The target was prophage pi2 protein 38 from Clostridia, possibly a single domain of it: MTQPEFYNLIQSAGYPVVYHSFKASEEDPTKPPYIIYLITGSNNIGADNKVKVKINKYRVELYTSKKDLEAEQSLENVFDNASIFYDKVEVYIDTESMLQIIYEVEI

The starting binder was a 121-residue nanobody: QVQLVESGGGLVQAGGSLRLSCAASGYTSSILEMGWFRQAPGKEREGVAAMYAVDGLTLYADSVKGRFTISRDKGKNTVYLQMDSLKPEDTATYYCAARVFKSDGRLSAQWGQGTQVTVSS

Predicted structure:
């Protein structure tokens, strides 16, 4: 799945979505919940008809101000409805009372 | 607040090596990611390498893959950039950067003051 297609997909979760950038002042999302994503790699698959199928590795980061099951479920429903397999890691950032939820996706 | 201090820049012959260090201090638990940027005179600042705090995932610019290696100390508050097989086009000011949470939950970047790397042919 191409980056623009993936952006439109995860945007349907209903939260602000931004591509990863250290220049956060121009692309900085609003207050949580917000989603940041990036491409971490790609696999190209050739088909018998010489049409390439491009599989990208995406990291999708959901940020919430506390445990927010609605935000998590909204994003996970997008993945589930698209039949996308994902790995999930949750990180609590105690000093800021923030959750960072990282999804690893290949599509 | 997070403060970043770079060191290890210098002059080196093409094909040589340097190791940059970046020590983070202050509210380091707010750091999500640390990395390196560079800026040559008359050019835009570009990303070089980065590492996530949570799991150590590394990212590299295509121009440095296989030559540069980002790593971190056991305490996770110091990152290193090992630069091997240096080329004259690697000449730039190298900046350490960190993605951090602000108190309002927004993300921002903190920057070091930079260290000069000069590669002579």
């Amino acid at each position: 799945m191409t980056q623009p297609e993936f952006y439109n997909l995860i945007q349907s979760a209903g939260y602000p979505v931004v591509y990863h950038s250290f220049k956060a002042s121009e692309e900085d999302p609003t207050k949580p919940p917000y989603i940041i994503y990036l491409i971490t790699g790609s696999n190209n698959i050739g088909a018998d008809n010489k049409v390439k199928v491009k599989i990208n590795k995406y990291r999708v980061e959901l940020y919430t101000s506390k445990k927010d099951l609605e935000a998590e479920q909204s994003l996970e429903n997008v993945f589930d409805n698209a039949s996308i397999f994902y790995d999930k890691v949750e990180v609590y950032i105690d000093t800021e009372s923030m959750l960072q939820i990282i999804y690893e996706v290949e599509i | 607040q997070v403060q970043l201090v770079e060191s290890g820049g210098g002059l080196v012959q093409a094909g040589g090596s340097l190791r940059l260090s970046c020590a983070a201090s202050g509210y380091t638990s707010s750091i999500l990611e640390m990395g390196w940027f560079r800026q040559a005179p008359g050019k835009e600042r570009e990303g070089v390498a980065a590492m996530y705090a949570v799991d150590g995932l590394t990212l590299y610019a295509d121009s440095v893959k296989g030559r540069f290696t980002i790593s971190r100390d056991k305490g996770k508050n110091t990152v290193y950039l090992q630069m091997d097989s240096l080329k004259p086009e690697d000449t730039a000011t190298y900046y350490c950067a960190a993605r951090v949470f602000k108190s309002d939950g927004r993300l921002s970047a903190q920057w070091g003051q930079g260290t000069q790397v000069t590669v002579s042919s």

The site spanned target strands carrying Tyr34, Leu38, Arg59, Glu61 and Tyr63, and neighboring loops carrying His20, Phe22 and Met98. All three nanobody CDR loops touched it. Mutations always refer to the nanobody, numbered sequentially rather than by an antibody scheme. Every structure and outcome here was predicted by computer, not measured.

## Mutant 1

We began with p.Leu32Asn/p.Leu57Gly. Leu32 in CDR1 had rested on target Tyr63, and Leu57 in CDR2 on target Arg59. The mutant ranked far worse than the start, with no reliable placement on the target. Either lost contact could have mattered, as could glycine's flexibility.

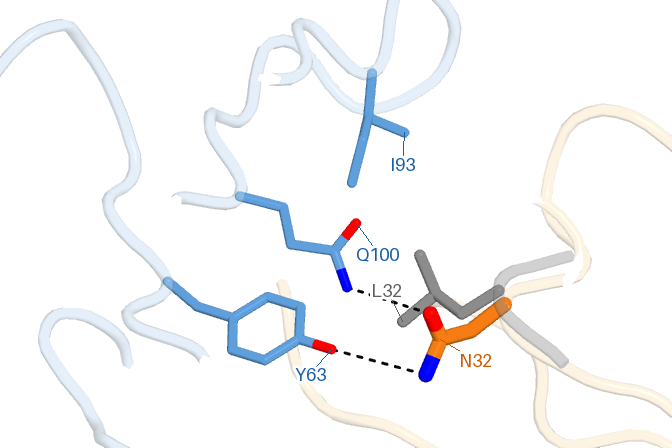
The p.Leu32Asn mutation near Tyr63, Ile93 and Gln100, with the old side chain gray, the new one orange and target residues blue. Only one of the repeated predictions is pictured each time, with dashes for its possible hydrogen bonds; some don't hold up in repeat predictions, and the text doesn't count them.

## Mutant 2

Next came p.Glu33Phe/p.Leu59Met. Glu33 in CDR1 had hydrogen-bonded to target His20 and lain against Phe22, while Leu59 in CDR2 touched target Leu38. Predicted binding was far weaker, and the pose uncertain. Phenylalanine cannot make that hydrogen bond, one possible cause.

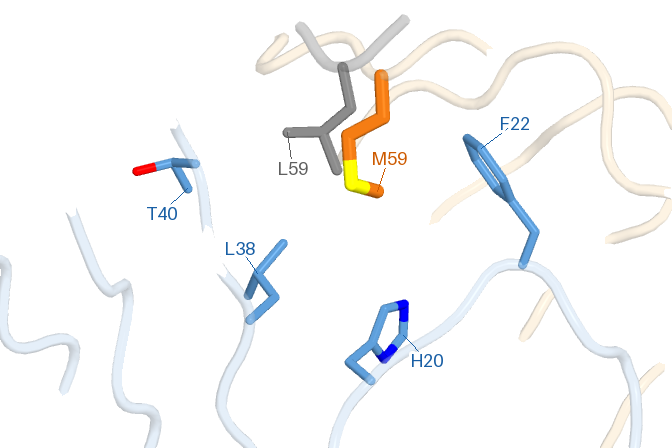
The p.Leu59Met mutation, with target His20, Phe22, Leu38 and Thr40.

## Mutant 3

In p.Glu33Asn/p.Leu57Trp, the residues facing target His20 and Arg59 changed together. This scored below the start and gave no dependable pose. Asparagine may have been too short, or tryptophan too bulky.

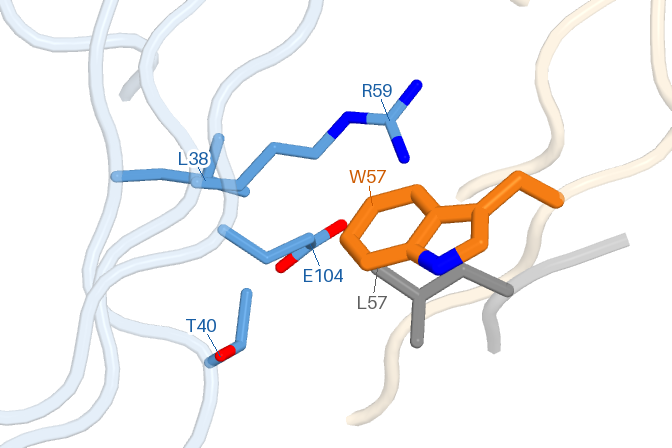
The p.Leu57Trp mutation, with target Leu38, Thr40 and Arg59.

## Mutant 4

The pair p.Tyr52Glu/p.Val54Leu lay in CDR2. Tyr52 had leaned on target Arg59 and Glu61, hydrogen-bonding to the latter, and Val54 had touched target Val91. It ranked far worse, without a convincing pose. Placing a carboxylate near target Glu61 plausibly introduced repulsion.

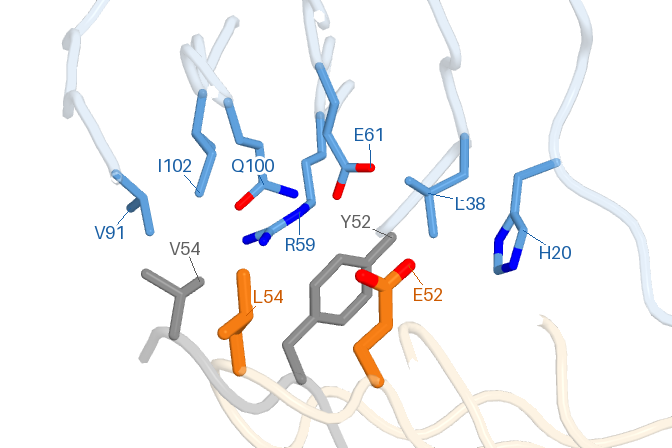
The p.Tyr52Glu/p.Val54Leu mutations, with target Arg59, Glu61 and Val91.

## Mutant 5

With p.Ser29Thr/p.Val54Leu, that Val91 contact changed alongside CDR1's Ser29, which had grazed target Ile93 and Thr95. Predicted binding was weaker. Thr29 settled on Thr95 and Leu54 still met Val91, but Tyr52 lost target Arg59. Perhaps the longer leucine disturbed its neighbor.

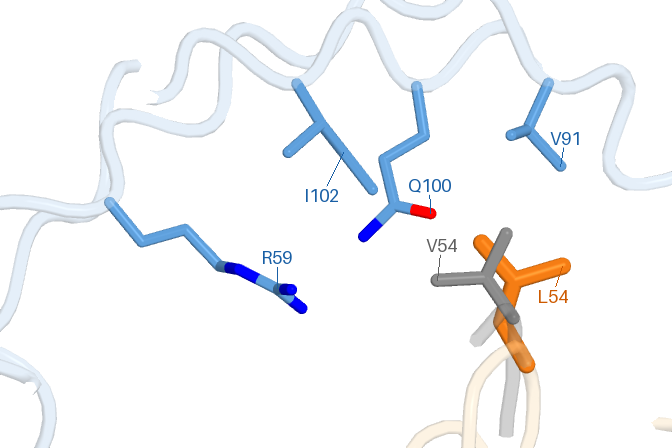
The p.Val54Leu mutation, with target Arg59, Val91 and Gln100.

## Mutant 6

Then p.Val54Pro/p.Arg106Lys replaced the same valine and a CDR3 arginine that had skimmed target residues 28 to 30 and Tyr34. The mutant scored far below the start and could not be placed reliably. Proline may have distorted CDR2, though lysine's part was unresolved.

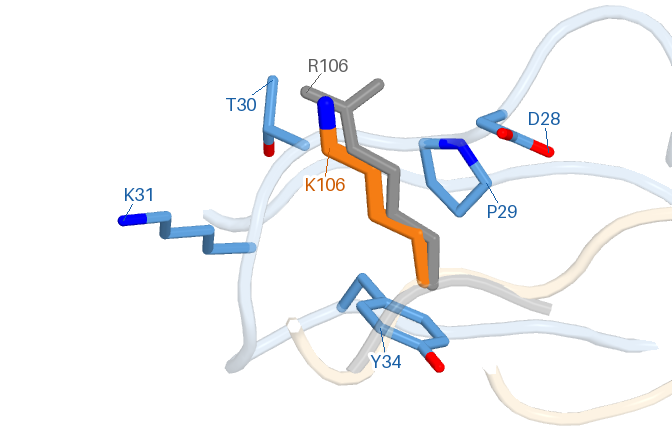
The p.Arg106Lys mutation, with target Asp28, Pro29, Thr30 and Tyr34.

## Mutant 7

In p.Ser30Arg/p.Ala50Thr, CDR1's Ser30 had only brushed target Thr95 and Glu96, while CDR2's Ala50 had sat against target Phe22. This ranked better and became the working design. Arg30 formed a salt bridge with Glu96, and Thr50 kept the Phe22 contact. A long, positive side chain probably suited this acidic loop, although threonine may have contributed.

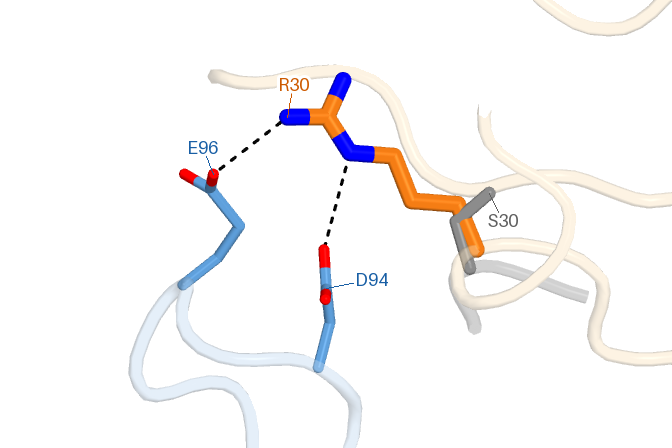
The p.Ser30Arg mutation, with target Asp94 and Glu96.

## Mutant 8

CDR3 received p.Arg99Val/p.Ser103Asp. In the working design, Arg99 had touched target Phe22 and paired with Glu61, while Ser103 had no lasting partner. Predicted binding weakened. Val99 retained Phe22 but could not form the salt bridge, Asp103 found no partner, and Arg30 lost its bridge to target Glu96. Losing those charge pairs may explain the drop.

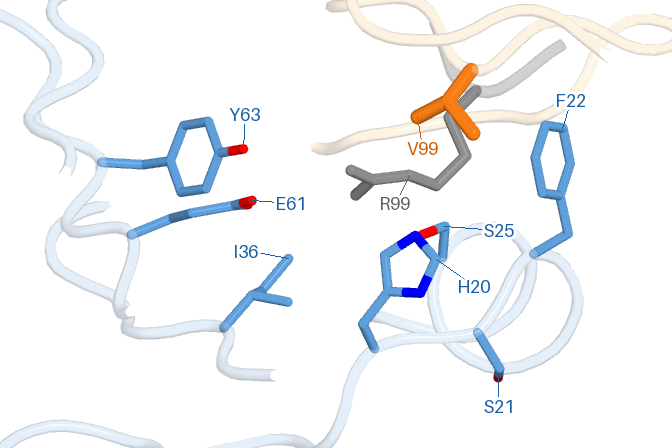
The p.Arg99Val mutation, with target His20, Phe22 and Glu61.

## Mutant 9

The mutations p.Glu33Gln/p.Ala97Tyr changed the His20-binding glutamate and a CDR3 alanine, both of which had touched target Phe22. The result scored far below the working design. Gln33 still hydrogen-bonded to His20, but neither new residue held Phe22. Tyr52 also lost target Glu61, and Arg30 its salt bridge. Despite new contacts elsewhere, tyrosine may have been too large for alanine's space.

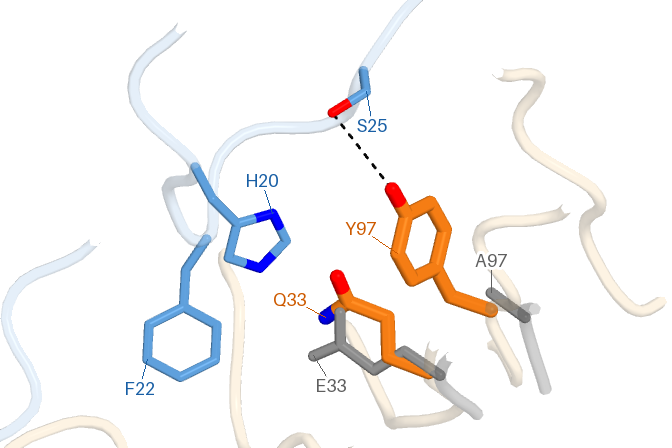
The p.Glu33Gln/p.Ala97Tyr mutations, with target His20, Phe22 and Ser25.

## Mutant 10

Both side chains grew in p.Tyr52Trp/p.Leu107Phe. Tyr52 had engaged target Arg59 and Glu61, and CDR3's Leu107 target Tyr34. The mutant ranked worse. Trp52 kept the Glu61 hydrogen bond and reached target His20 and Leu38, but Leu59 lost Leu38, and Phe107 traded Tyr34 for target Ser25 and Ile36. The larger rings seemed to displace useful packing.

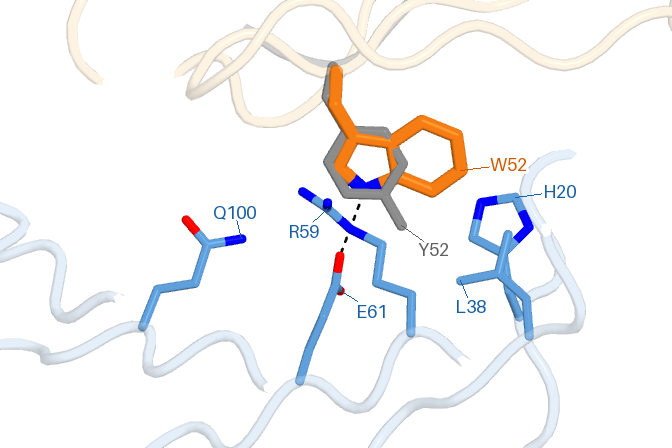
The p.Tyr52Trp mutation, with target His20, Leu38, Arg59 and Glu61.

## Mutant 11

Next, p.Tyr52His/p.Asp104Phe changed that tyrosine and a CDR3 aspartate that had lightly touched target Lys31 and Pro32. Predicted binding was much weaker, with no trustworthy pose. Histidine may have lacked the reach for Glu61, or phenylalanine may have fitted poorly beside Lys31.

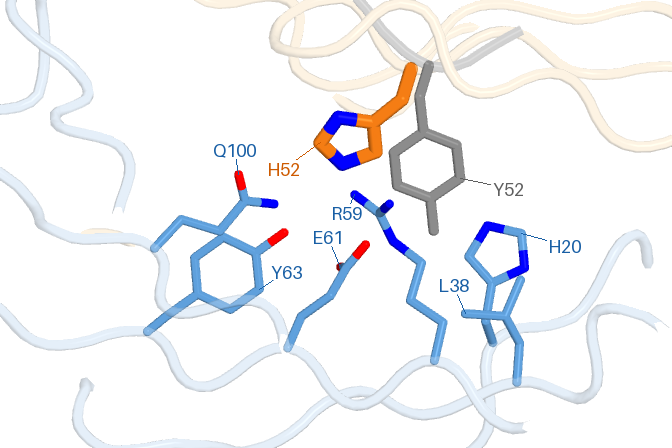
The p.Tyr52His mutation, with target Arg59, Glu61 and Tyr63.

## Mutant 12

In p.Tyr52Pro/p.Ser103Ala, Glu61's hydrogen-bonding partner changed along with the unengaged serine. This ranked far worse. Neither new residue held the target, and the nanobody shifted, separating Val54 from target Val91 and Asp55 from target Arg59. Tyrosine had probably helped to seat the whole of CDR2.

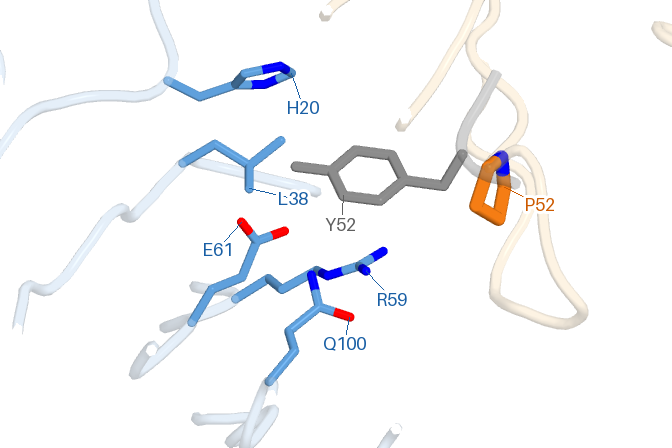
The p.Tyr52Pro mutation, with target Leu38, Arg59 and Glu61.

## Mutant 13

The pair p.Glu33Leu/p.Arg99Tyr removed the charged partners of target His20 and Glu61. It scored far below the working design. Leu33 scarcely reached His20, Tyr99 hydrogen-bonded to the backbone of target Lys23, and Leu107 left target Tyr34. New CDR3 salt bridges to target Glu27 apparently could not replace the central polar contacts.

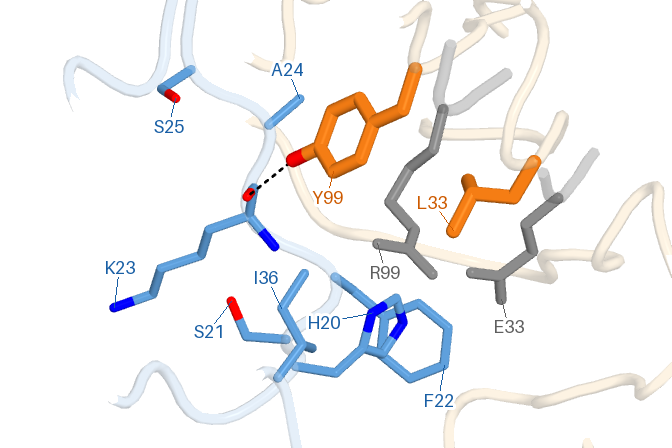
The p.Glu33Leu/p.Arg99Tyr mutations, with target His20, Phe22 and Lys23.

## Mutant 14

With p.Tyr52Arg/p.Leu57Tyr, both residues resting on target Arg59 were replaced. Predicted binding fell steeply. Arg52 made a salt bridge with target Glu61, and Tyr57 met target Thr40, but neither covered Arg59. Charge pairing seemed a poor substitute for that packing.

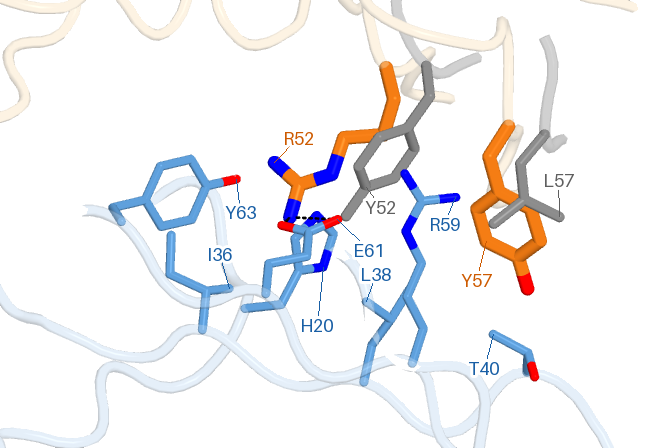
The p.Tyr52Arg/p.Leu57Tyr mutations, with target Thr40, Arg59 and Glu61.

## Mutant 15

Then came p.Leu32Asn/p.Arg106Ser. Leu32 had rested on target Tyr63, and Arg106 now lay against target Pro29 and Lys31. The mutant scored above the working design and replaced it. Asn32 hydrogen-bonded to target Tyr63 and Gln100, and Ser106 kept Pro29. Elsewhere, Asp104 reached target Lys31, Lys102 paired with target Glu27, and Arg99 bonded to the backbone of target Ser21.

The new hydrogen bonds may have helped, as may removing a positive charge beside Lys31. Since mutant 1 also carried Asn32, its decline now pointed more toward Gly57, though the backgrounds differed.

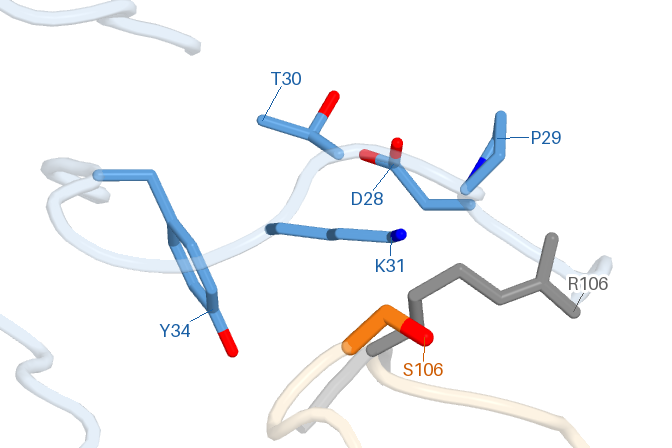
The p.Arg106Ser mutation, with target Pro29, Thr30 and Lys31.

## Mutant 16

In p.Ser29Ala/p.Ser108Leu, Ser29 had grazed target Ile93 and Asp94, and CDR3's Ser108 had touched target Glu27. Predicted binding was essentially unchanged, so the working design stayed. Ala29 still brushed Ile93 and Leu108 met Glu27, while framework Trp111 lost target Ser25. These peripheral positions appeared tolerant.

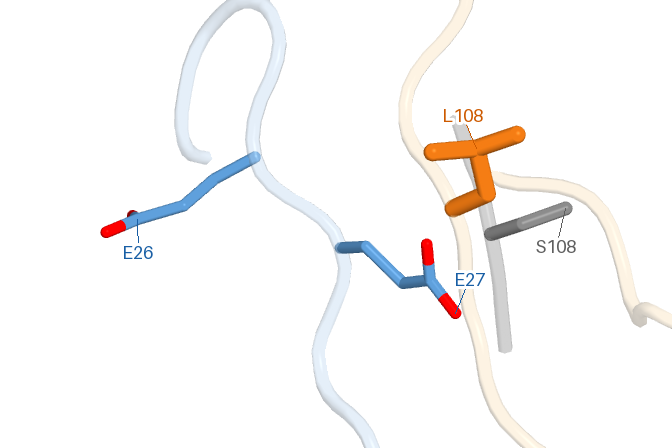
The p.Ser108Leu mutation, with target Glu26 and Glu27.

## Mutant 17

The pair p.Ser29Ile/p.Gly105Asp changed the same CDR1 serine and a CDR3 glycine whose backbone had hydrogen-bonded to target Tyr34. It ranked better and became the working design. Asp105 preserved that bond, added one to target Ser65, and nestled against Pro32 and Met98. Ile29 had no stable contact, so aspartate was the likelier contributor, though it was not tested alone. Trp111 gained target Phe22, while the bonds from Asn32 to target Gln100 and from Lys102 to target Glu27 disappeared.

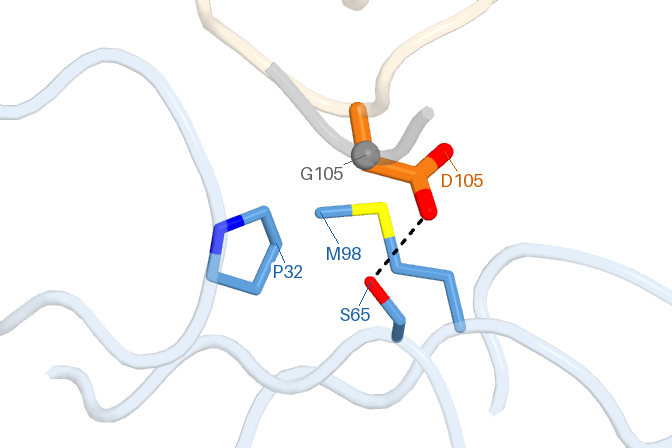
The p.Gly105Asp mutation, with target Pro32, Ser65 and Met98.

## What the target favored

The best design overall carried p.Ser29Ile/p.Ser30Arg/p.Leu32Asn/p.Ala50Thr/p.Gly105Asp/p.Arg106Ser. It ranked far better than the start, with a confidently predicted interface.

Its sequence was: QVQLVESGGGLVQAGGSLRLSCAASGYTIRINEMGWFRQAPGKEREGVATMYAVDGLTLYADSVKGRFTISRDKGKNTVYLQMDSLKPEDTATYYCAARVFKSDDSLSAQWGQGTQVTVSS

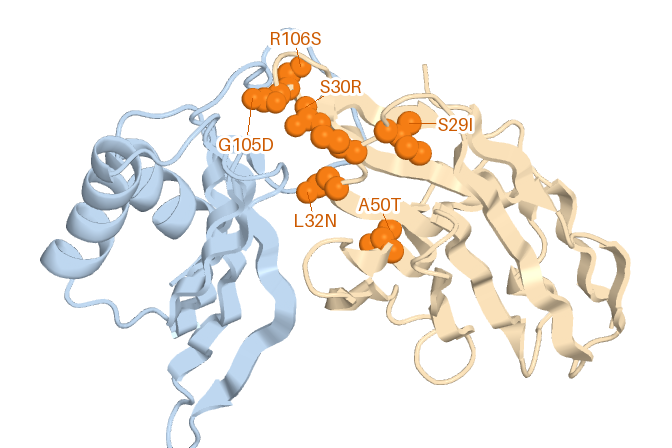
The final complex, with the target pale blue, the binder pale orange and side chains differing from the start as orange spheres.

The predictions favored enclosing target Phe22 with binder Glu33, Phe37, Thr50, Ala97, Arg99, Ala109 and Trp111, with Glu33 also hydrogen-bonding to target His20. Along the target's strands, they favored Tyr52, whose ring covered Arg59 and whose hydroxyl could bond to Glu61, and an acidic Asp55 opposite Arg59. Aliphatic binder residues at 54, 57, 59 and 107 met target Val91, Arg59, Leu38 and Tyr34, respectively. The binder's aromatic Phe101, never varied, covered target Tyr63, Ile93 and Met98.

Around this core, the predicted gains came with well-placed polar groups. Binder Arg30 faced the acidic loop, finally pairing with target Asp94 rather than Glu96. Asn32 bonded to target Tyr63, Asp105 bonded to target Ser65, and a small, neutral Ser106 replaced the arginine near target Lys31.

The predictions argued against replacing binder Glu33, Tyr52, Val54, Leu57 or Arg99, and against bulky rings at 97 or 107. Every such mutant ranked worse, even when it made new contacts, although paired mutations left each position's share uncertain.